Recognition of a fungal ABM domain by a nanobody

A methionine on a helix offers its flexible, nonpolar side chain at the centre of this site, with alanines and glutamates nearby. The target is an ABM domain-containing protein from Phaeosphaeriaceae, and the binder is a nanobody.

Target sequence: MAASATPQAAITTSVHVKVIVDPVNTAAFLAALKRAQTVVTALPESVSWELYHKPEAPGEFRYTENWNASLEWIMAAAAENEACQEYFATTEKMLIKPREMEVWTRMDGDGWVVLKE

Starting nanobody: QVQLVESGGGLVQPGGSLRLSCAASGFTISSSIMGWFRQDPGKEREFVAALSWPAGLAAYADSVKGRFTISRDNAKNTLYLQMNNPKPEDTAVYYCARRVKRGAVSDERAYDYWGQGTQVTVSS

All structures and binding effects described here are computed, not measured. Residues are numbered sequentially along each chain, without an antibody numbering scheme. Each mutant is made from the running best, initially the starting nanobody, and compared with it. Every replacement is in the nanobody.

Mutant 1. Leucine goes in place of Ser52, a CDR2 residue that rests against the target's Met75. Predicted affinity falls sharply, and no reliable bound structure emerges. Although leucine suits methionine chemically, the space here probably admits only a small side chain.

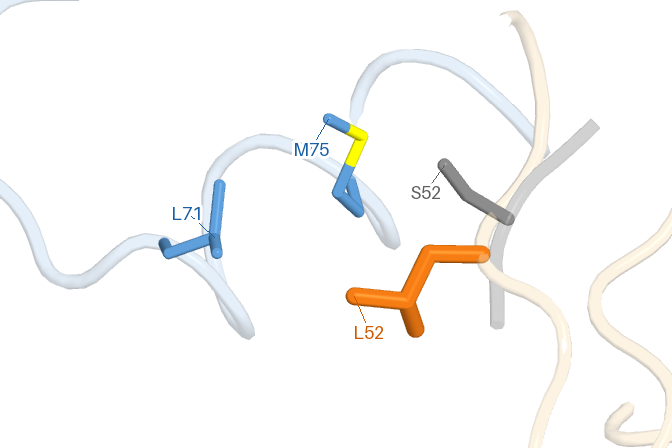
Leucine in place of Ser52 near the target's Leu71 and Met75, with the old side chain gray, the new one orange and target residues blue. Each close-up shows one of several predicted models, with close polar atoms joined by dashes; only those that persist from model to model count as bonds in the text.

Mutant 2. Glutamate takes the place of Ile33 in CDR1, which touches the target's Ala79, and threonine that of Leu57 in CDR2, which lies against the target's Leu71, Met75 and Met101. The pair is predicted to be severely damaging. The binding geometry becomes uncertain. Both replacements bring polar groups to nonpolar contacts, and either could be responsible.

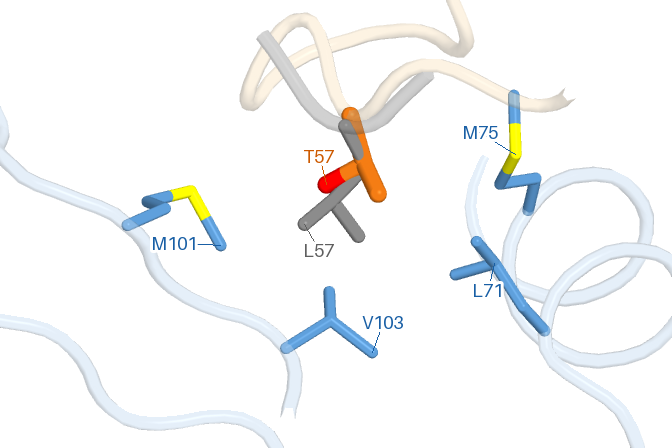
Threonine in place of Leu57, overlaid on the earlier pose, with the target's Leu71, Met75, Met101 and Val103.

Mutant 3. Leucine is put in place of Pro54, which meets the target's Phe88 from CDR2. Predicted affinity falls. Leucine still reaches Phe88, and the binder's Trp53 gains the target's Ala79, but its Leu57 loses Met101 and its Ala59 loses Met75. A larger, less constrained residue seems to shift the loop at its neighbours' expense.

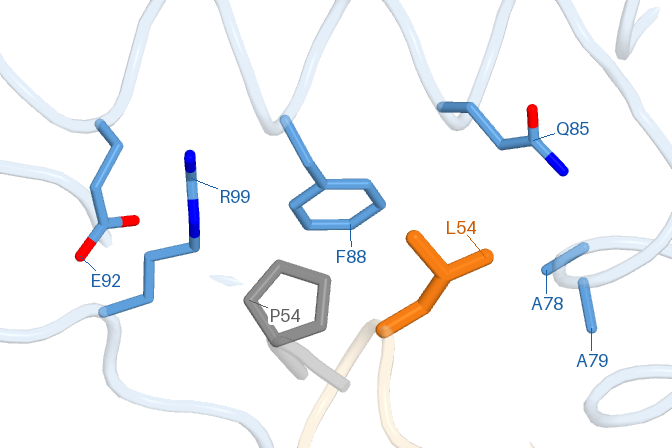
Leucine in place of Pro54, with the target's Ala78, Ala79, Gln85, Phe88, Glu92 and Arg99.

Mutant 4. Val105 in CDR3 sits against the target's Glu72, Met75 and Ala76, and here becomes leucine. The replacement is predicted to be damaging, and the new contacts cannot be assigned with confidence. Compact valine may fit this helix surface more closely than a longer side chain can.

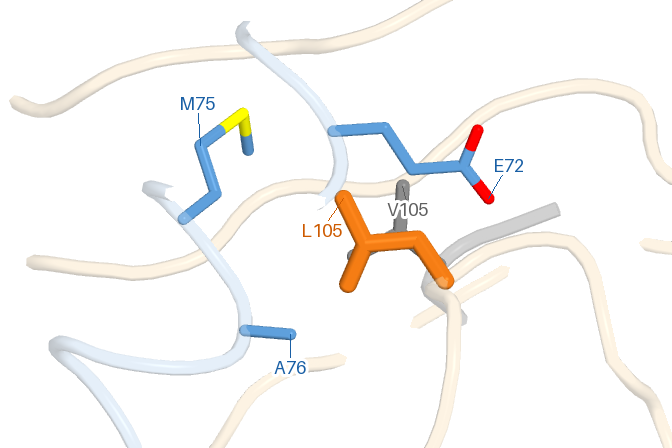
Leucine in place of Val105, with the target's Glu72, Met75 and Ala76.

Mutant 5. This mutant has tyrosine in place of Leu57 and isoleucine in place of Val105, two residues that both touch the target's Met75. Predicted affinity drops steeply. No dependable complex is obtained. Added bulk around the methionine is a plausible cause, though the two effects cannot be separated.

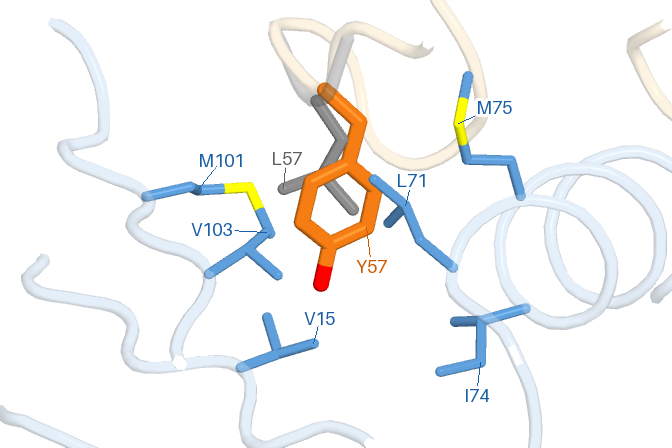
Tyrosine in place of Leu57, overlaid on the earlier pose, with the target's Val15, Leu71, Ile74, Met75, Met101 and Val103.

Mutant 6. Tyrosine stands in place of Ser32, a CDR1 residue with no lasting target contact. The change is predicted to be tolerated, without a gain, and is not kept. The ring finds no steady partner either, so it presumably lies outside the interface.

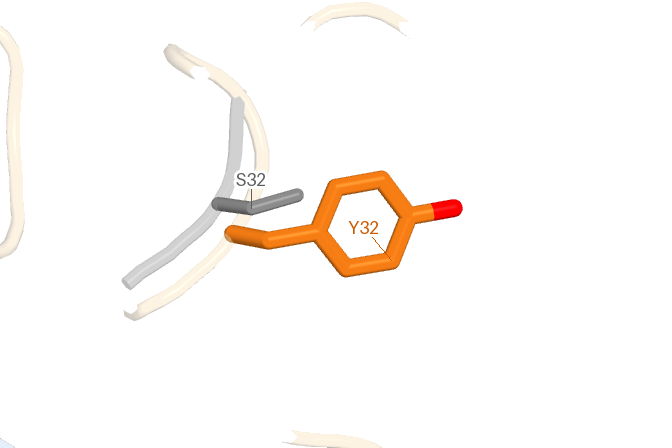
Tyrosine in place of Ser32, with no target residue close enough to draw.

Mutant 7. Proline replaces Ile33, beside the target's Ala79, and lysine replaces Arg99 of CDR3, which touches the target's Ala76 and forms a salt bridge with its Glu80. Together they are predicted to be highly damaging, leaving the pose unresolved. Proline may distort the backbone, while lysine keeps the charge but lacks arginine's reach and paired hydrogen bonds. Neither can be blamed individually.

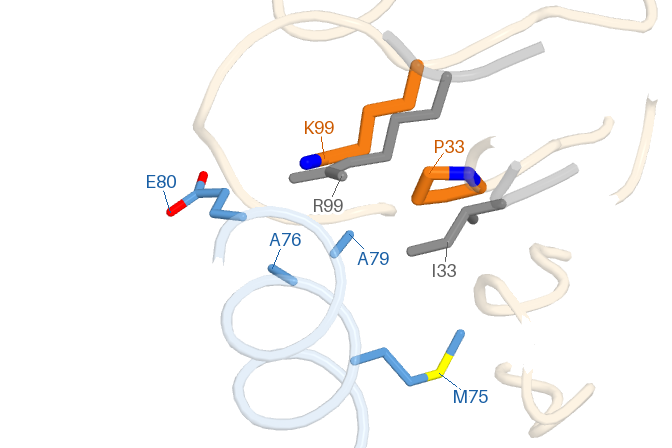
Proline in place of Ile33 and lysine in place of Arg99, with the target's Met75, Ala76, Ala79 and Glu80.

Mutant 8. Serine goes in place of Arg102, another CDR3 residue that lies against the target's Glu80 and pairs with its charge. Predicted affinity holds about level, and the running best stays. Serine makes a hydrogen bond to Glu80 instead. This salt bridge appears dispensable, perhaps because the binder's Arg99 already serves the same glutamate.

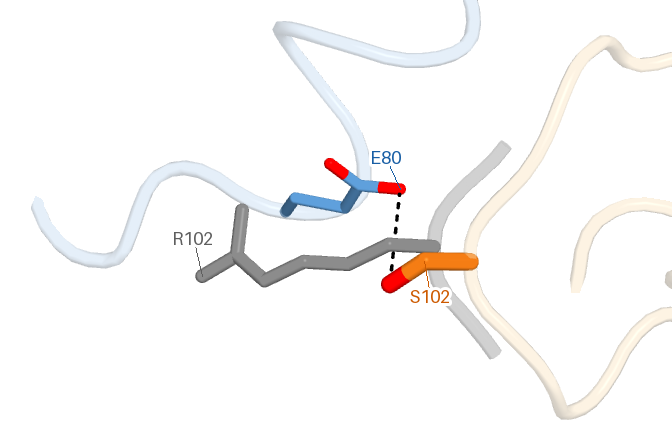
Serine in place of Arg102, with the target's Glu80.

Mutant 9. Gly103 in CDR3, which only grazes the target's Ala76 and Glu80, gives way to serine. Predicted affinity falls, and the nanobody's placement is uncertain. Such slight contacts do not explain the loss, but the loop may need a backbone turn that glycine adopts most easily.

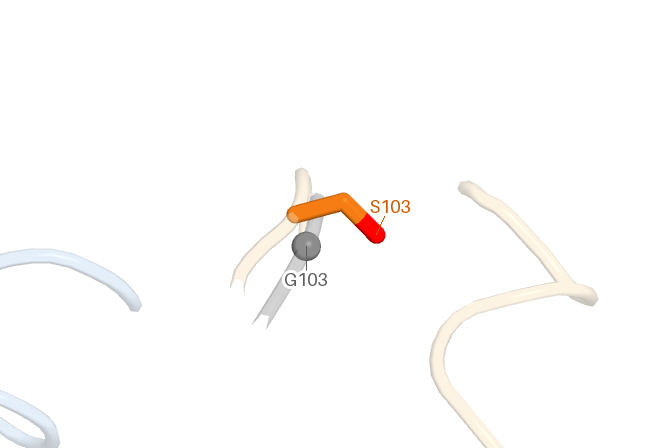
Serine in place of Gly103, with no target residue close enough to draw.

Mutant 10. Glycine is put in place of Pro54, the partner of the target's Phe88. This is predicted to be damaging, and it yields no trustworthy pose. Since both a larger and a smaller residue fare worse, proline probably contributes through its compact nonpolar ring and the restraint it places on the loop.

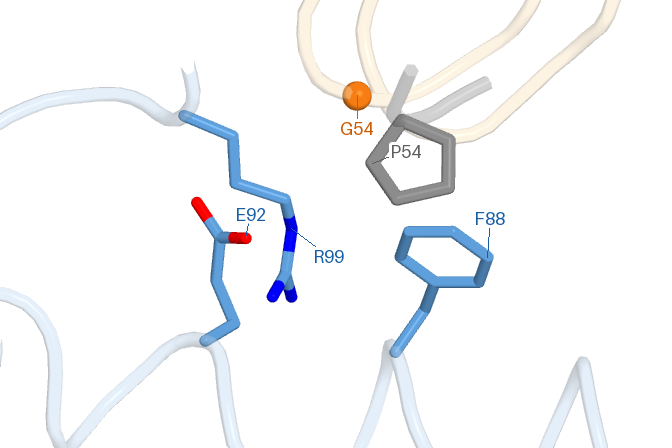
Glycine in place of Pro54, with the target's Phe88, Glu92 and Arg99.

Mutant 11. Asparagine takes the place of Ser106, a CDR3 residue without a steady hold on the target. The replacement is predicted to be advantageous, and this mutant becomes the running best. Asn106 lies against the target's Glu72. Its longer polar side chain probably extends the interface in a way that suits a charged neighbour.

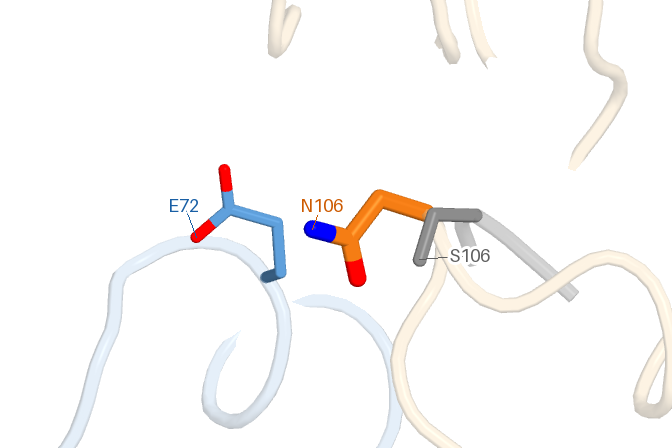
Asparagine in place of Ser106, with the target's Glu72.

Mutant 12. Threonine goes in place of Leu57, which in the running best touches the target's Met75 and Met101. Predicted affinity falls a long way, with no convincing bound arrangement. This replacement alone could therefore account for the result of mutant 2. Short, polar threonine probably cannot bridge the methionines as leucine does.

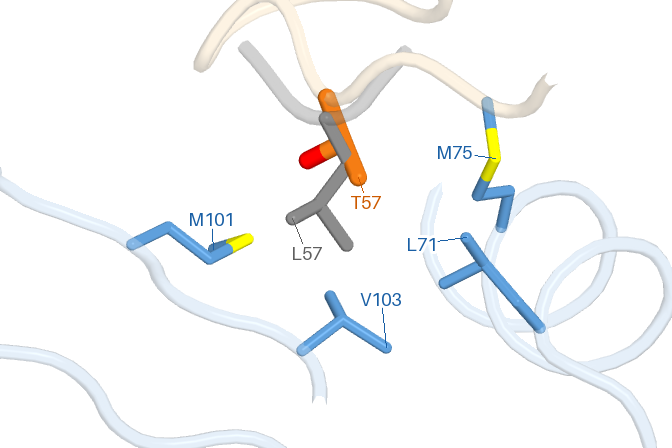
Threonine in place of Leu57, with the target's Leu71, Met75, Met101 and Val103.

Mutant 13. Lysine is introduced in place of Ser31 in CDR1, which makes no persistent target contact. Predicted affinity rises, and the lysine is carried forward with Asn106. It makes no steady contact itself, but the binder's Trp53 now meets the target's Ala79, and its Val105 forms a backbone-to-backbone hydrogen bond with Glu72. The benefit looks indirect, perhaps from resettled loops or long-range attraction to the site's glutamates.

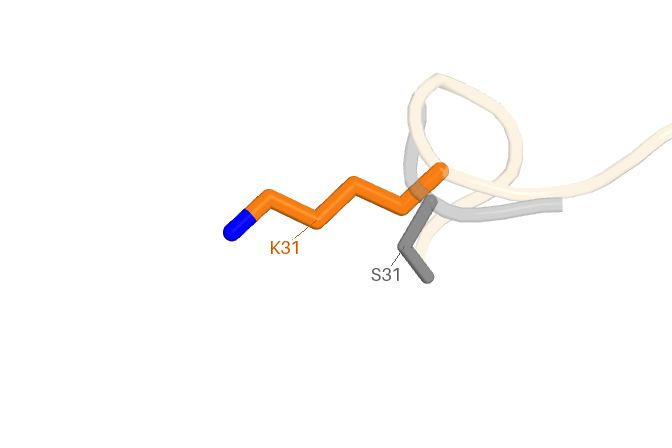
Lysine in place of Ser31, with no target residue close enough to draw.

Mutant 14. CDR3 receives glycine in place of Arg102, which touches the target's Glu80, and proline in place of Ala104, which touches its Glu72. The combination is predicted to be advantageous, and both join the running best. Gly102 only brushes Glu80, while Pro104 keeps the Glu72 contact. Glycine may ease a turn that proline then stiffens, but their separate contributions are unknown.

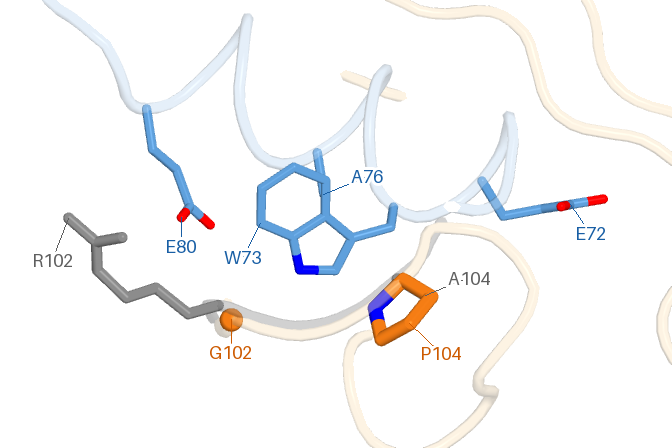
Glycine in place of Arg102 and proline in place of Ala104, with the target's Glu72, Trp73, Ala76 and Glu80.

Mutant 15. Leucine in place of Ser52, still next to the target's Met75, is now tested with the altered CDR1 and CDR3. A large fall in affinity is predicted, and the complex is poorly defined. The changes in the other loops apparently make no extra room here.

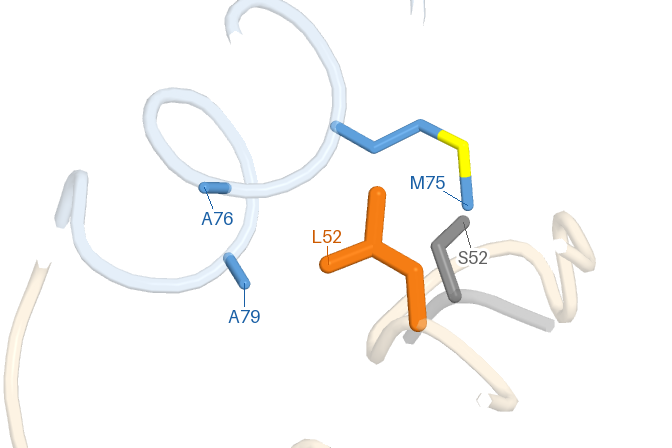
Leucine in place of Ser52, with the target's Met75, Ala76 and Ala79.

Mutant 16. Leucine in place of Ser52, the neighbour of the target's Met75, is combined with alanine in place of Pro54, which now touches the target's Ala79 and Phe88. The pair is predicted to be strongly damaging. Leu52 meets Ala79 instead of Met75, and Ala54 retains only Phe88. Crowding by leucine could explain the loss, as in mutant 15, so alanine's own effect remains unknown.

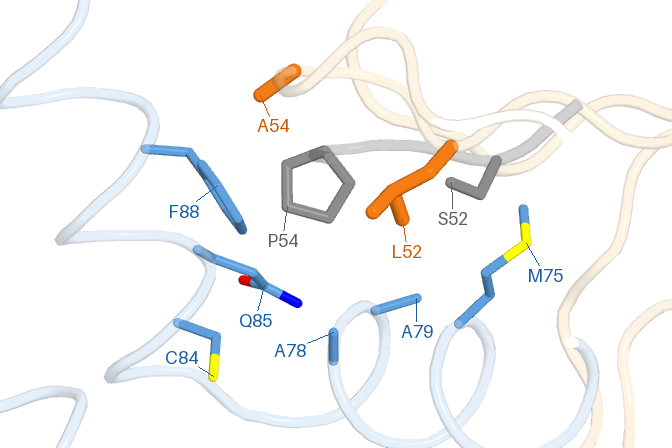
Leucine in place of Ser52 and alanine in place of Pro54, with the target's Met75, Ala78, Ala79, Cys84, Gln85 and Phe88.

The best design overall is mutant 14, carrying Lys31, Gly102, Pro104 and Asn106. Its predicted binding is far better than that of the starting nanobody, although confidence in the modelled interface is only moderate.

Final nanobody: QVQLVESGGGLVQPGGSLRLSCAASGFTISKSIMGWFRQDPGKEREFVAALSWPAGLAAYADSVKGRFTISRDNAKNTLYLQMNNPKPEDTAVYYCARRVKGGPVNDERAYDYWGQGTQVTVSS

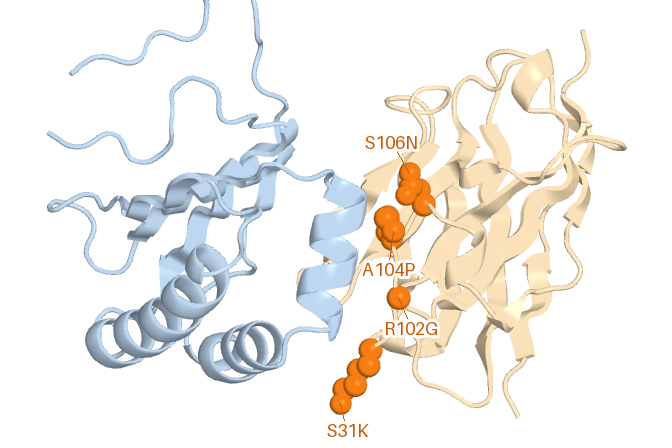
The final complex, with the target pale blue, the nanobody pale orange and side chains that differ from the start shown as orange spheres.

For this target, the predictions favor a close fit around its Met75. The binder supplies it with a small residue at 52, leucine at 57 reaching across to the target's Met101, and compact valine at 105. Proline at binder position 54 suits the target's Phe88, and glycine is preferred to serine at 103. The binder's Ile33 and Arg99, facing Ala79 and Glu80, are prudent to keep, although neither was tested alone.

The predicted gains lie around this core, in the binder's polar Asn106 beside the target's Glu72, its Lys31 away from direct contact, and its Gly102 and Pro104 taken together. The changes to avoid are extra bulk at binder positions 52 and 105, a short polar side chain at 57, and loss of the proline at 54.